Reading an antibody interface with fructose-2,6-bisphosphatase

The target is a fructose-2,6-bisphosphatase from Rhodospirillales, with the sequence: MPTVILVRHGETVWNREGRVQGHGDSPLTPKGAAQARAYGRKLRQMLGDAGGWRVVSSPLGRCAQTTGILCEVAELDFRSITFDDRLREVHTGQWSGLPKAELAARHPGMLEGEGLDHWVFRCPGGESHHDVASRLAHWLADLAPGDKVIAVSHGIAGRVLRGLYSRLDPDLAMRGDSPQDVLFLMSKGCIERIGSE

The starting binder is an antibody Fv: VH: EVQLVQSGRGLVRPGGSLRLSCAASGFDFYLFDMSWVRQGPGMGLEWVSTIDLWEAKKYYVDSVKGRFTISRDNSKDTLFLHMTSLRAEDTAVYYCAKINSKGSRSKSLDSWGQGTLVTVSS VL: DIVMTQSPSTLSASVGDRVTITCRASQSISNYLAWYQQKPGKAPKLLMYKASTLQTGVPSRFSGSGSGTEFTLTISSLQTDDFATYYCQKTNSYPLTFGPGTKVEIK

Folding the sequences together gives this model.
């Protein structure tokens, strides 16, 4: 099985404002940049001078910012970073950029869904759970046995990917968390949480 | 190497039932959507059904809705088609097939089983 | 539902000929089209997906083009191994409808 170290991008302006992001984008906050640096320090400790790690990032700006910072701090060659569209966040369509409070007011009870009933999969013009799971499954299936990858992705995408890797029930996978201060070491079908600090 | 090995061949009367199976190997079965496609005698290819990876969501051509059930057992890397209320028009070779991982949202079928003949006649 | 058609239904050709097969969709399917080859008694074999992407292991004499509603499969120099029936398929949404097929026969 491949080995994957999965991280979520650092805090963004829209995270702080409680806005839906999806394929919309906002910059890292100063806290987000600090989170990216913490990822880099932890990666340097974990990897040392060991070679053979590839860095693959979502192309969305918040992941690109996080990846650039963590590579600089971890002393990973930023010129070798590749971007893969399959690592993007769930597309939230017409709801990208909108305050969650406004959506909750317009659609009472909608934001209370858990697991597979999570509202992110029902945004007008957005992606379904299957859309996200399919592209992440195919990304994972394309990795060779023995591959070592540092993957920078997002909150919903990260839950789905962890669930696919460990063969967790998809509803249960969606009930997981989306921390911005944890590296998920995914190896041999198991997932270990490693705090960035 | 991807392999899809089908079992079961059937001669059934109209109204009868039959279950087809397709054993997968050489790929991570649970990460892929799977399909059934059939071909009547002297006829072209007809998509019958698809089951999503990971989720149990299932899709059918209209002519088989309510009669056929697609299913999968990810612990045994096996795809199934349970057919009931069979009609003469269901006589065909049935193929299982794997959805292409490199197609992005394109659901092309990059690996196929050898086919199973199902004959529905009185 | 989107109707898929193919032309011609049958085509007679000689080894070395350039062969072109057309597939049409009743509505735009962007580039979500696949091509298959099937020989008698055998399962279909994927040739191309996303209209023009050649499947691994398929000879470079096969090429595809088109988008929207009209697509072509071209064999630049027909070989003896290429006498078969060719199917297109819509691959963007359910149902995953096939075209009726084009049989390529020895002239």
């Amino acid at each position: 099985m491949p080995t994957v170290i999965l991280v979520r991008h650092g805090e963004t302006v829209w995270n702080r404002e409680g806005r839906v992001q999806g394929h919309g984008d906002s910059p890292l906050t100063p806290k987000g940049a600090a989170q990216a640096r913490a990822y880099g320090r932890k990666l340097r400790q974990m990897l040392g001078d060991a070679g053979g790690w590839r860095v693959v990032s979502s192309p969305l700006g918040r992941c690109a910012q996080t990846t650039g910072i963590l590579c600089e701090v971890a002393e990973l060659d930023f010129r070798s970073i590749t971007f893969d569209d399959r690592l993007r966040e769930v597309h939230t369509g017409q709801w990208s950029g909108l305050p969650k409070a406004e959506l909750a007011a317009r659609h009472p009870g909608m934001l209370e869904g858990e697991g597979l009933d999570h509202w992110v999969f029902r945004c007008p013009g957005g992606e379904s759970h299957h859309d996200v799971a399919s592209r992440l499954a195919h990304w994972l299936a394309d990795l060779a046995p023995g591959d070592k990858v540092i993957a920078v992705s997002h909150g919903i995408a990260g839950r789905v990917l962890r669930g696919l890797y460990s063969r967790l029930d998809p509803d249960l996978a969606m009930r997981g968390d989306s921390p911005q201060d944890v590296l998920f070491l995914m190896s041999k079908g198991c997932i270990e949480r490693i705090g960035s600090e | 190497e991807v392999q899809l090995v089908q079992s079961g061949r059937g001669l059934v009367r109209p109204g009868g039932s039959l279950r087809l199976s397709c054993a997968a190997s050489g790929f991570d079965f649970y990460l892929f959507d799977m399909s059934w496609v059939r071909q009547g005698p002297g006829m072209g290819l007809e998509w019958v059904s698809t089951i999503d990876l990971w989720e149990a969501k299932k899709y059918y051509v209209d002519s088989v809705k309510g009669r056929f059930t697609i299913s999968r057992d990810n612990s045994k890397d096996t795809l199934f088609l349970h057919m009931t209320s069979l009609r003469a028009e269901d006589t065909a070779v049935y193929y299982c097939a794997k959805i292409n991982s490199k197609g992005s949202r394109s659901k092309s079928l990059d690996s196929w089983g050898q086919g199973t003949l199902v004959t529905v006649s009185s | 539902d989107i109707v898929m058609t193919q032309s011609p239904s049958t085509l007679s050709a000689s080894v070395g000929d350039r062969v072109t097969i057309t597939c049409r969709a009743s509505q735009s399917i962007s580039n979500y089209l696949a091509w298959y080859q099937q020989k008698p008694g055998k399962a279909p074999k994927l040739l191309m997906y996303k209209a023009s992407t050649l499947q691994t292991g398929v000879p470079s004499r096969f090429s595809g083009s088109g988008s929207g509603t009209e697509f072509t499969l071209t064999i630049s120099s027909l070989q003896t191994d290429d006498f078969a029936t060719y199917y297109c398929q819509k691959t963007n949404s359910y149902p995953l409808t096939f075209g009726p097929g084009t049989k390529v026969e020895i002239k």

Heavy and light chain residues carry the prefixes H: and L:, and each chain is numbered sequentially. Residues without a prefix are the target's, so H130 is a target histidine. Every structure and binding outcome here comes from computer prediction rather than measurement.

The site is largely helical. One part offers the polar side chains of H129, H130, D131, S134 and H138. Another is mostly nonpolar, with A133, A137, L140, A141, V160, G163, L164, P170 and A173, and the loop holding R167 and L168 lies alongside. Each variant is compared with the reference, the best design so far, which at first is the starting Fv.

Problem. What is the expected affinity change for the H:Y30E variant?

Solution. A large decrease. In CDR-H1, H:Y30 lies against R167 and hydrogen bonds to the backbone of L164. Glutamate might seem a natural partner for arginine, but the variant has no reliably modelled binding pose. The likely inference is that a charge cannot replace the ring's broad surface.

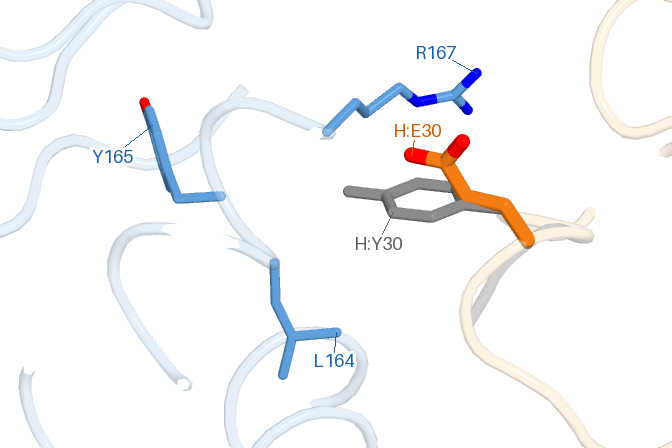
H:Y30E is overlaid on the earlier pose near L164, Y165 and R167, with the old side chain gray, the new one orange and target residues blue. In every panel, a dashed line is a polar contact in that particular model; the discussion ignores those that don't recur across predictions.

Problem. Is the variant with H:Y30I, H:N100Y and H:R105K predicted to be the better binder?

Solution. No, it is predicted to be far worse. The ring beside R167 is removed again, while in CDR-H3 lysine replaces the arginine that forms a salt bridge with D131, and a bulky tyrosine replaces an asparagine that only grazes H138. No dependable pose emerges, and any of these changes could be responsible.

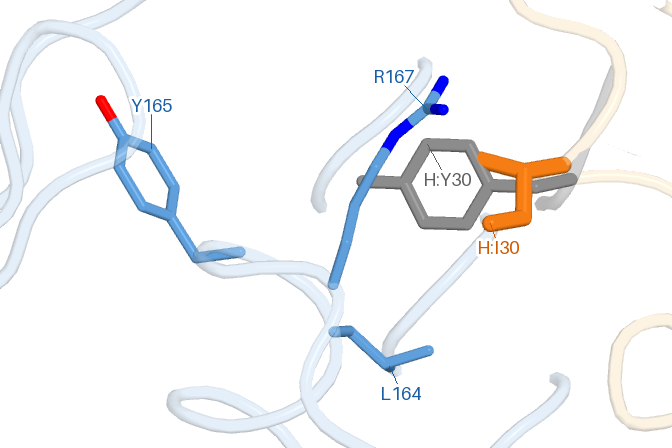
H:Y30I is overlaid on the earlier pose beside L164, Y165 and R167.

Problem. Do H:S101G and H:K107Y together disrupt the binder's association with the target?

Solution. No, association is predicted to be promoted. Both lie in CDR-H3. H:S101 rests against H138, whereas glycine hydrogen bonds to it through the backbone, perhaps because the loop can settle differently without a side chain. The lysine at H:107 just brushes H130, and tyrosine brushes H130 and D131. The pair wins even though, in CDR-H2, H:L53 loses S134 and H:W54 loses V160 and G163. Both changes enter the reference, with their shares of the credit unknown.

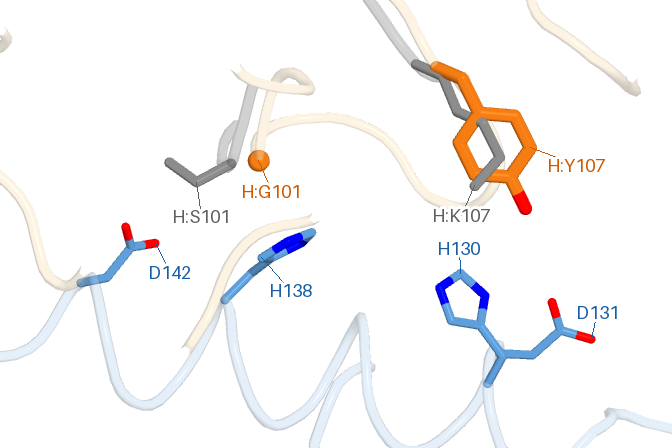
H:S101G and H:K107Y are shown with H130, D131, H138 and D142.

Problem. How is affinity expected to change with H:F32I and H:G101S?

Solution. It falls sharply. The CDR-H1 ring of H:F32 covers H138 and A141, while the smaller, branched isoleucine hardly reaches A141. Serine at H:101 trades the backbone bond to H138 for packing there and a hydrogen bond to D142. H:D33 also loses its hydrogen bond to H130. The missing ring is a plausible cause, but the return to serine may contribute.

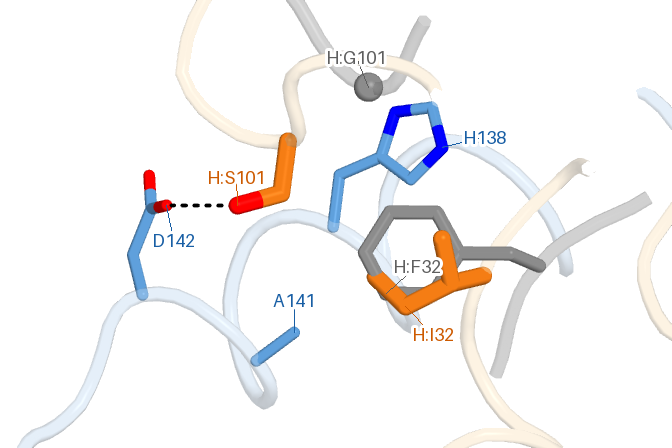
H:G101S and H:F32I are shown with H138, A141 and D142.

Problem. Is the L:S93G variant predicted to bind better?

Solution. Yes, it is predicted to be better, and it becomes the reference. Neither serine nor glycine at this CDR-L3 position has a lasting contact with the target. Elsewhere, H:L53 gains packing on S134 and A137 and H:W54 regains V160, while H:L31 loses L164. Glycine may let the neighboring loops adjust, but no direct contact explains the gain.

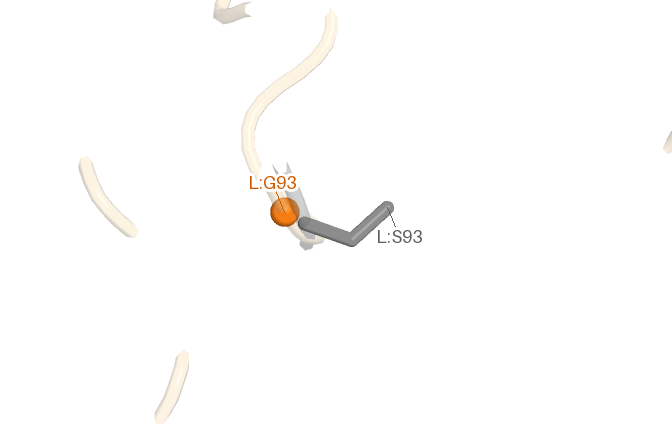
L:S93G is shown, with no target residue near enough to draw.

Problem. Do H:L53H and H:W54I disrupt association?

Solution. Yes, severe disruption is predicted. H:W54 spreads over H129, A133, V160, G163, L164, P170 and A173, and hydrogen bonds to the backbone of L168. Isoleucine, much smaller and without a side-chain donor, keeps only H129 and P170. H:L53 lies across A133, S134 and A137, but the more polar histidine holds only A133. H:E55 also lets go of H129. New packing by H:L31 on L164 and H:D33 on H130 apparently cannot offset so much uncovered surface.

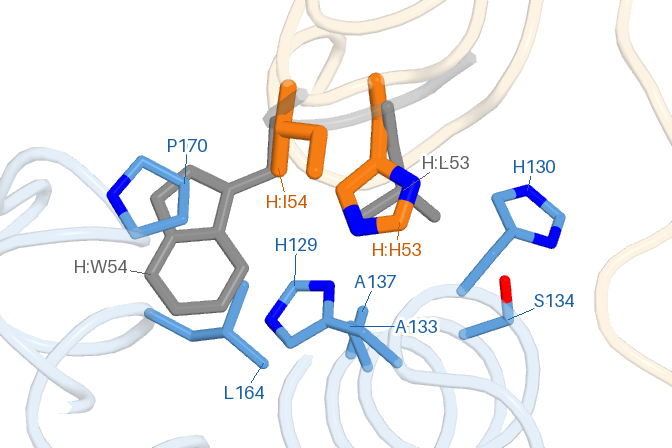
H:W54I and H:L53H are shown with H129, H130, A133, S134, A137, L164 and P170.

Problem. What is the expected affinity change for H:L31I with H:Y107F?

Solution. A large decrease, with no convincing pose. H:L31 of CDR-H1 sits against the nonpolar A137, L140 and A141. Isoleucine is similarly hydrophobic but branches closer to the backbone, which may spoil the fit. Phenylalanine removes only the hydroxyl of a tyrosine that skims H130. Both changes look conservative, and their effects cannot be separated.

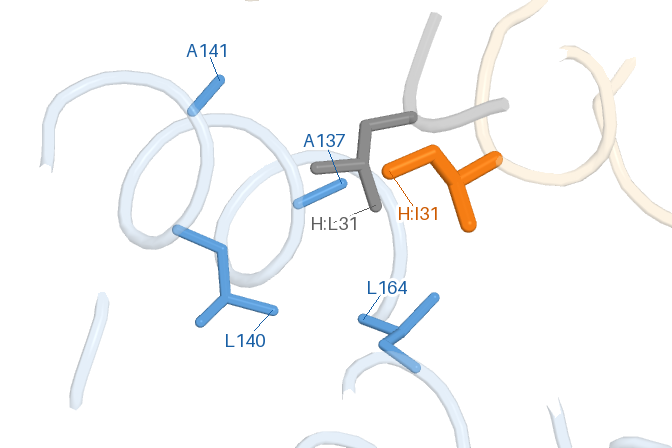
H:L31I is shown with A137, L140, A141 and L164.

Problem. Is the H:D33P variant predicted to be the better binder?

Solution. No, it is predicted to be much worse, and its placement on the target becomes uncertain. At the end of CDR-H1, H:D33 hydrogen bonds to H130. Proline lacks the carboxylate for that bond and also restricts the backbone, so either chemistry or loop shape could account for the loss.

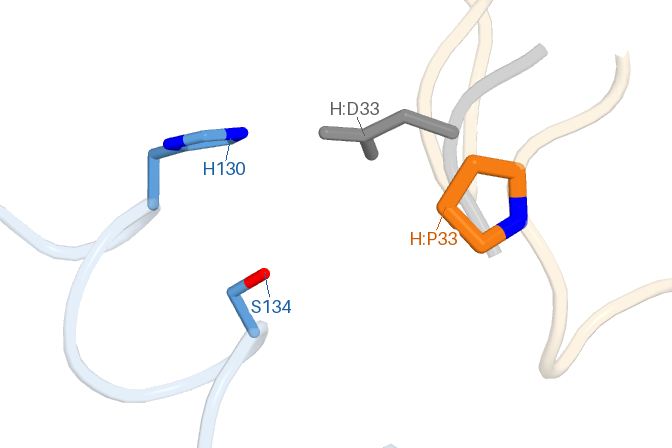
H:D33P is shown with H130 and S134.

Problem. Does the combination of H:D52S, H:L53F and H:R105S disrupt association?

Solution. Yes, it is predicted to disrupt it badly. H:D52 of CDR-H2 both packs against and hydrogen bonds to H130, which the shorter serine scarcely reaches. At H:105, the salt bridge to D131 becomes a hydrogen bond from a neutral side chain. Phenylalanine at H:53 keeps leucine's contacts and adds H130 and L164, and H:L31 also reaches L164. H:W54 gains a hydrogen bond to H129 but loses G163, A173 and its bond to L168. The larger ring may displace its neighbor, so added contacts need not mean a better fit.

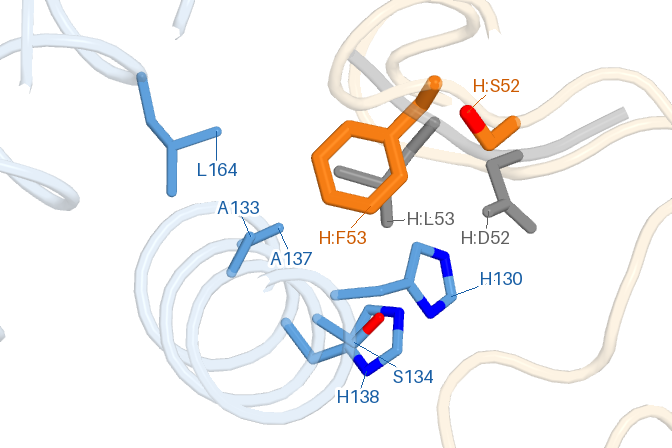
H:L53F and H:D52S are shown with H130, A133, S134, A137, H138 and L164.

Problem. What is the expected affinity change for H:Y30F, H:D52R and L:N31S together?

Solution. An increase, and all of them join the reference. Phenylalanine at H:30 gives up the hydrogen bond to L164 but packs against both L164 and R167, and nearby H:D28 gains a salt bridge to R167. Arginine at H:52 keeps the packing and hydrogen bond with H130 despite the reversed charge, which is reasonable because histidine can donate or accept. H:E55 loses its hold on H129, and L:31, in CDR-L1, has no steady contact before or after. No single change can claim the gain.

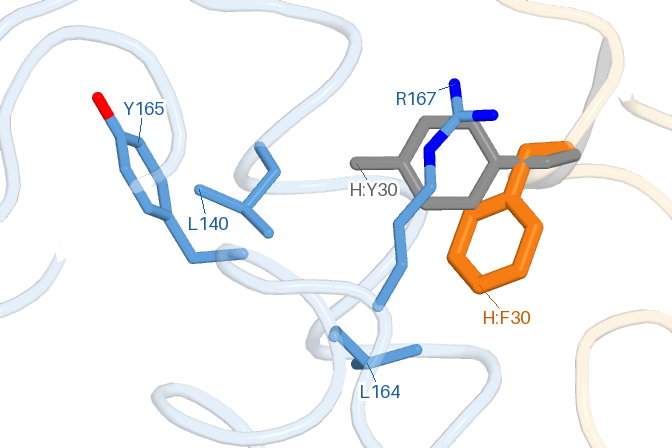
H:Y30F is shown with L140, L164, Y165 and R167.

Problem. Is the variant with H:F30Y, H:R52L and H:G101S predicted to bind better?

Solution. No, it is predicted to be worse. Tyrosine restores the bond to the L164 backbone, but the packing on L164 and the H:D28 salt bridge disappear. Leucine at H:52 still touches H130 but cannot hydrogen bond with its side chain. Serine at H:101 this time keeps the backbone bond to H138 and packs there too, so that bond does not require glycine. The lost polar links to H130 and R167 are plausible causes.

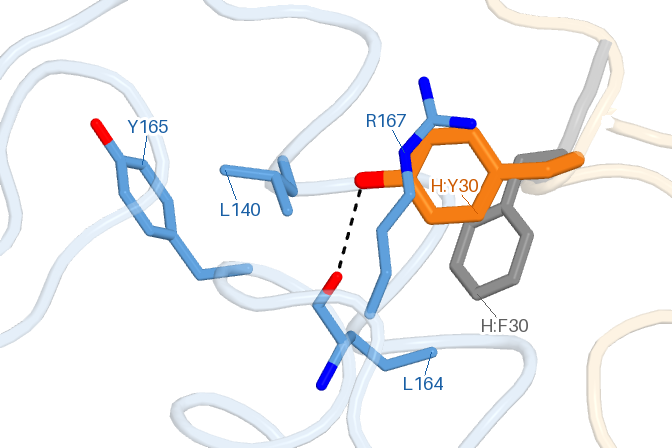
H:F30Y is shown with L140, L164, Y165 and R167.

Problem. Do H:L53Y and H:Y107A disrupt association?

Solution. Yes, strong disruption is predicted, and no trustworthy pose remains. Tyrosine may be too large for leucine's place against A133, S134 and A137. In the reference, H:Y107 now packs on H130, and alanine is probably too short to do so. Crowding, a gap or both could be at work.

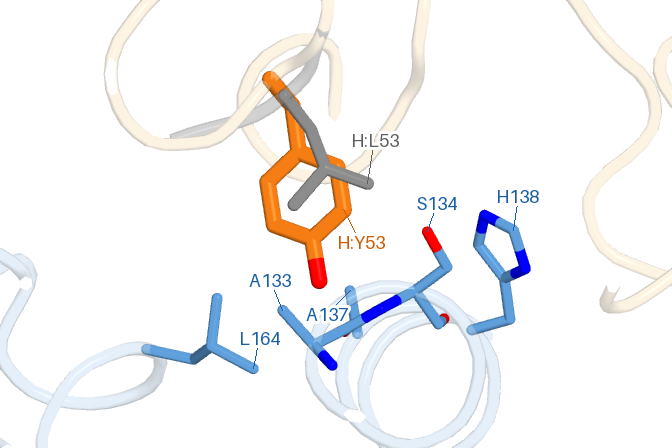
H:L53Y is overlaid on the earlier pose beside A133, S134, A137, H138 and L164.

Problem. How is affinity expected to change with H:L31D and H:Y107I?

Solution. It drops steeply, and the complex cannot be modelled with confidence. Aspartate would bring a charge against A137, L140 and A141, whose side chains offer it no polar partner. Isoleucine removes the ring that lies on H130. Burying a charge is generally costly, though this pair does not isolate that cost.

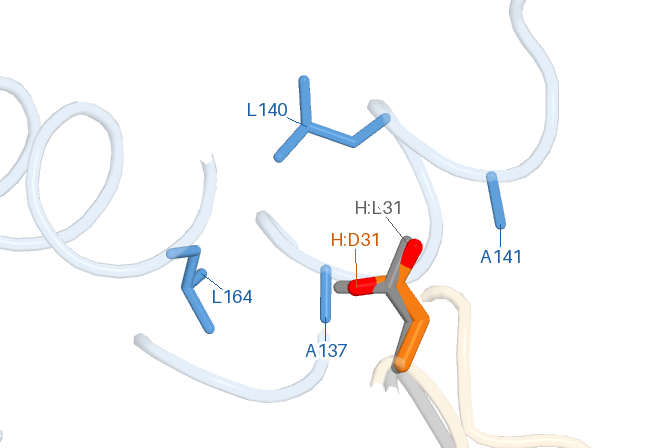
H:L31D is overlaid on the earlier pose beside A137, L140, A141 and L164.

Problem. Is the H:L31P variant predicted to be the better binder?

Solution. No, it is predicted to be far worse, again without a settled pose. Here H:31 changes alone. Proline is nonpolar, but it lacks leucine's reach toward A137, L140 and A141 and constrains the loop. Taken with the isoleucine and aspartate variants, this suggests that the position needs leucine's shape as well as its hydrophobicity.

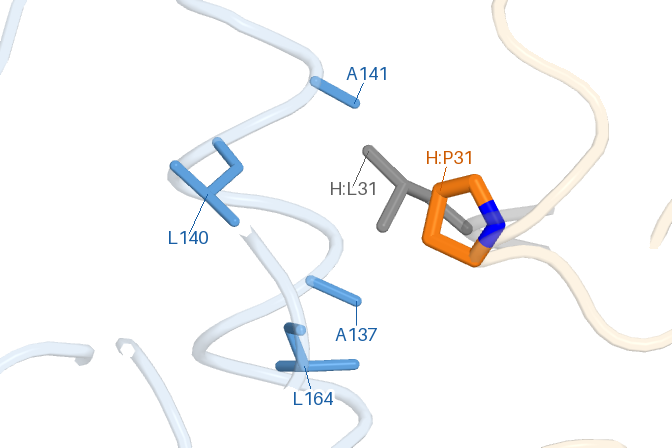
H:L31P is overlaid on the earlier pose beside A137, L140, A141 and L164.

Problem. Do H:F32A, H:L53V and H:W54Y disrupt association?

Solution. Yes, a large loss of binding is predicted. Valine keeps leucine's contacts at H:53. Tyrosine at H:54 keeps tryptophan's contacts apart from A173, and adds hydrogen bonds to the backbones of G163 and L164, while H:L31 gains L164. Alanine at H:32, however, leaves H138 and A141 entirely. H:R52 loses its hydrogen bond to H130, H:G101 loses its bond to H138, and H:D33 switches from H130 to S134 and H138. Both variants lacking the H:F32 ring lose the H:D33 bond to H130, hinting that the ring supports this polar network, though neither tests it alone.

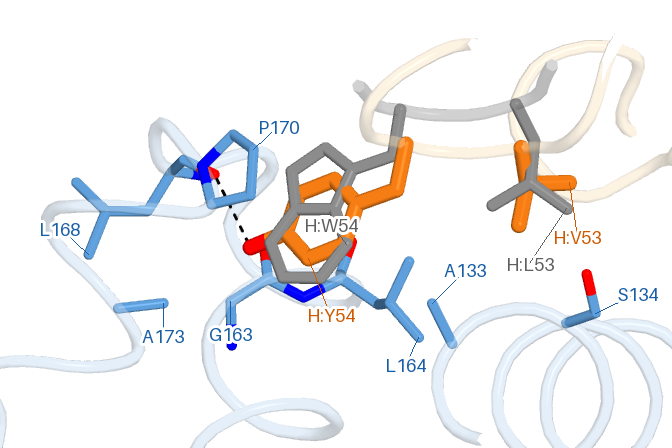
H:W54Y and H:L53V are shown with A133, S134, G163, L164, L168, P170 and A173.

The best design overall carries H:Y30F, H:D52R, H:S101G, H:K107Y, L:N31S and L:S93G. It is predicted to bind far better than the starting Fv, with a confidently modelled interface. Its sequence is: VH: EVQLVQSGRGLVRPGGSLRLSCAASGFDFFLFDMSWVRQGPGMGLEWVSTIRLWEAKKYYVDSVKGRFTISRDNSKDTLFLHMTSLRAEDTAVYYCAKINGKGSRSYSLDSWGQGTLVTVSS VL: DIVMTQSPSTLSASVGDRVTITCRASQSISSYLAWYQQKPGKAPKLLMYKASTLQTGVPSRFSGSGSGTEFTLTISSLQTDDFATYYCQKTNGYPLTFGPGTKVEIK

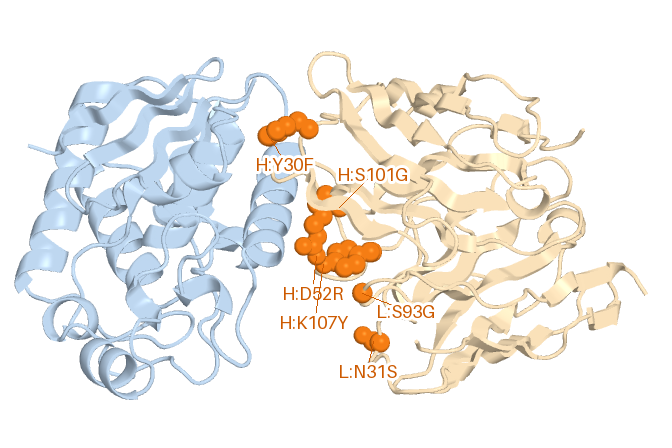
The whole final complex is shown with the target pale blue, the binder pale orange and side chains that differ from the start as orange spheres.

What does this target want from a binder? The predictions favor a heavy-chain interface with closely fitted hydrophobic side chains: tryptophan at H:54 over the patch around V160, L164 and P170, leucine at H:31 against A137, L140 and A141, and leucine at H:53 along A133, S134 and A137. They also favor aromatic rings at H:30 beside L164 and R167, at H:32 over H138 and A141, and at H:107 beside H130.

Around this core, they favor hydrogen bonds to H130 from H:D33 and H:R52, a backbone bond to H138 from H:G101, and salt bridges from H:R105 to D131 and H:D28 to R167. Glycine at L:93 appears to help indirectly.

The predictions disfavor glutamate at H:30 and proline at H:31 or H:33, each tested alone. On the weaker evidence of combined changes, they also argue against a charge at H:31, a ring at H:53, smaller side chains at H:32, H:54 or H:107, and giving up the polar links to H130 and D131.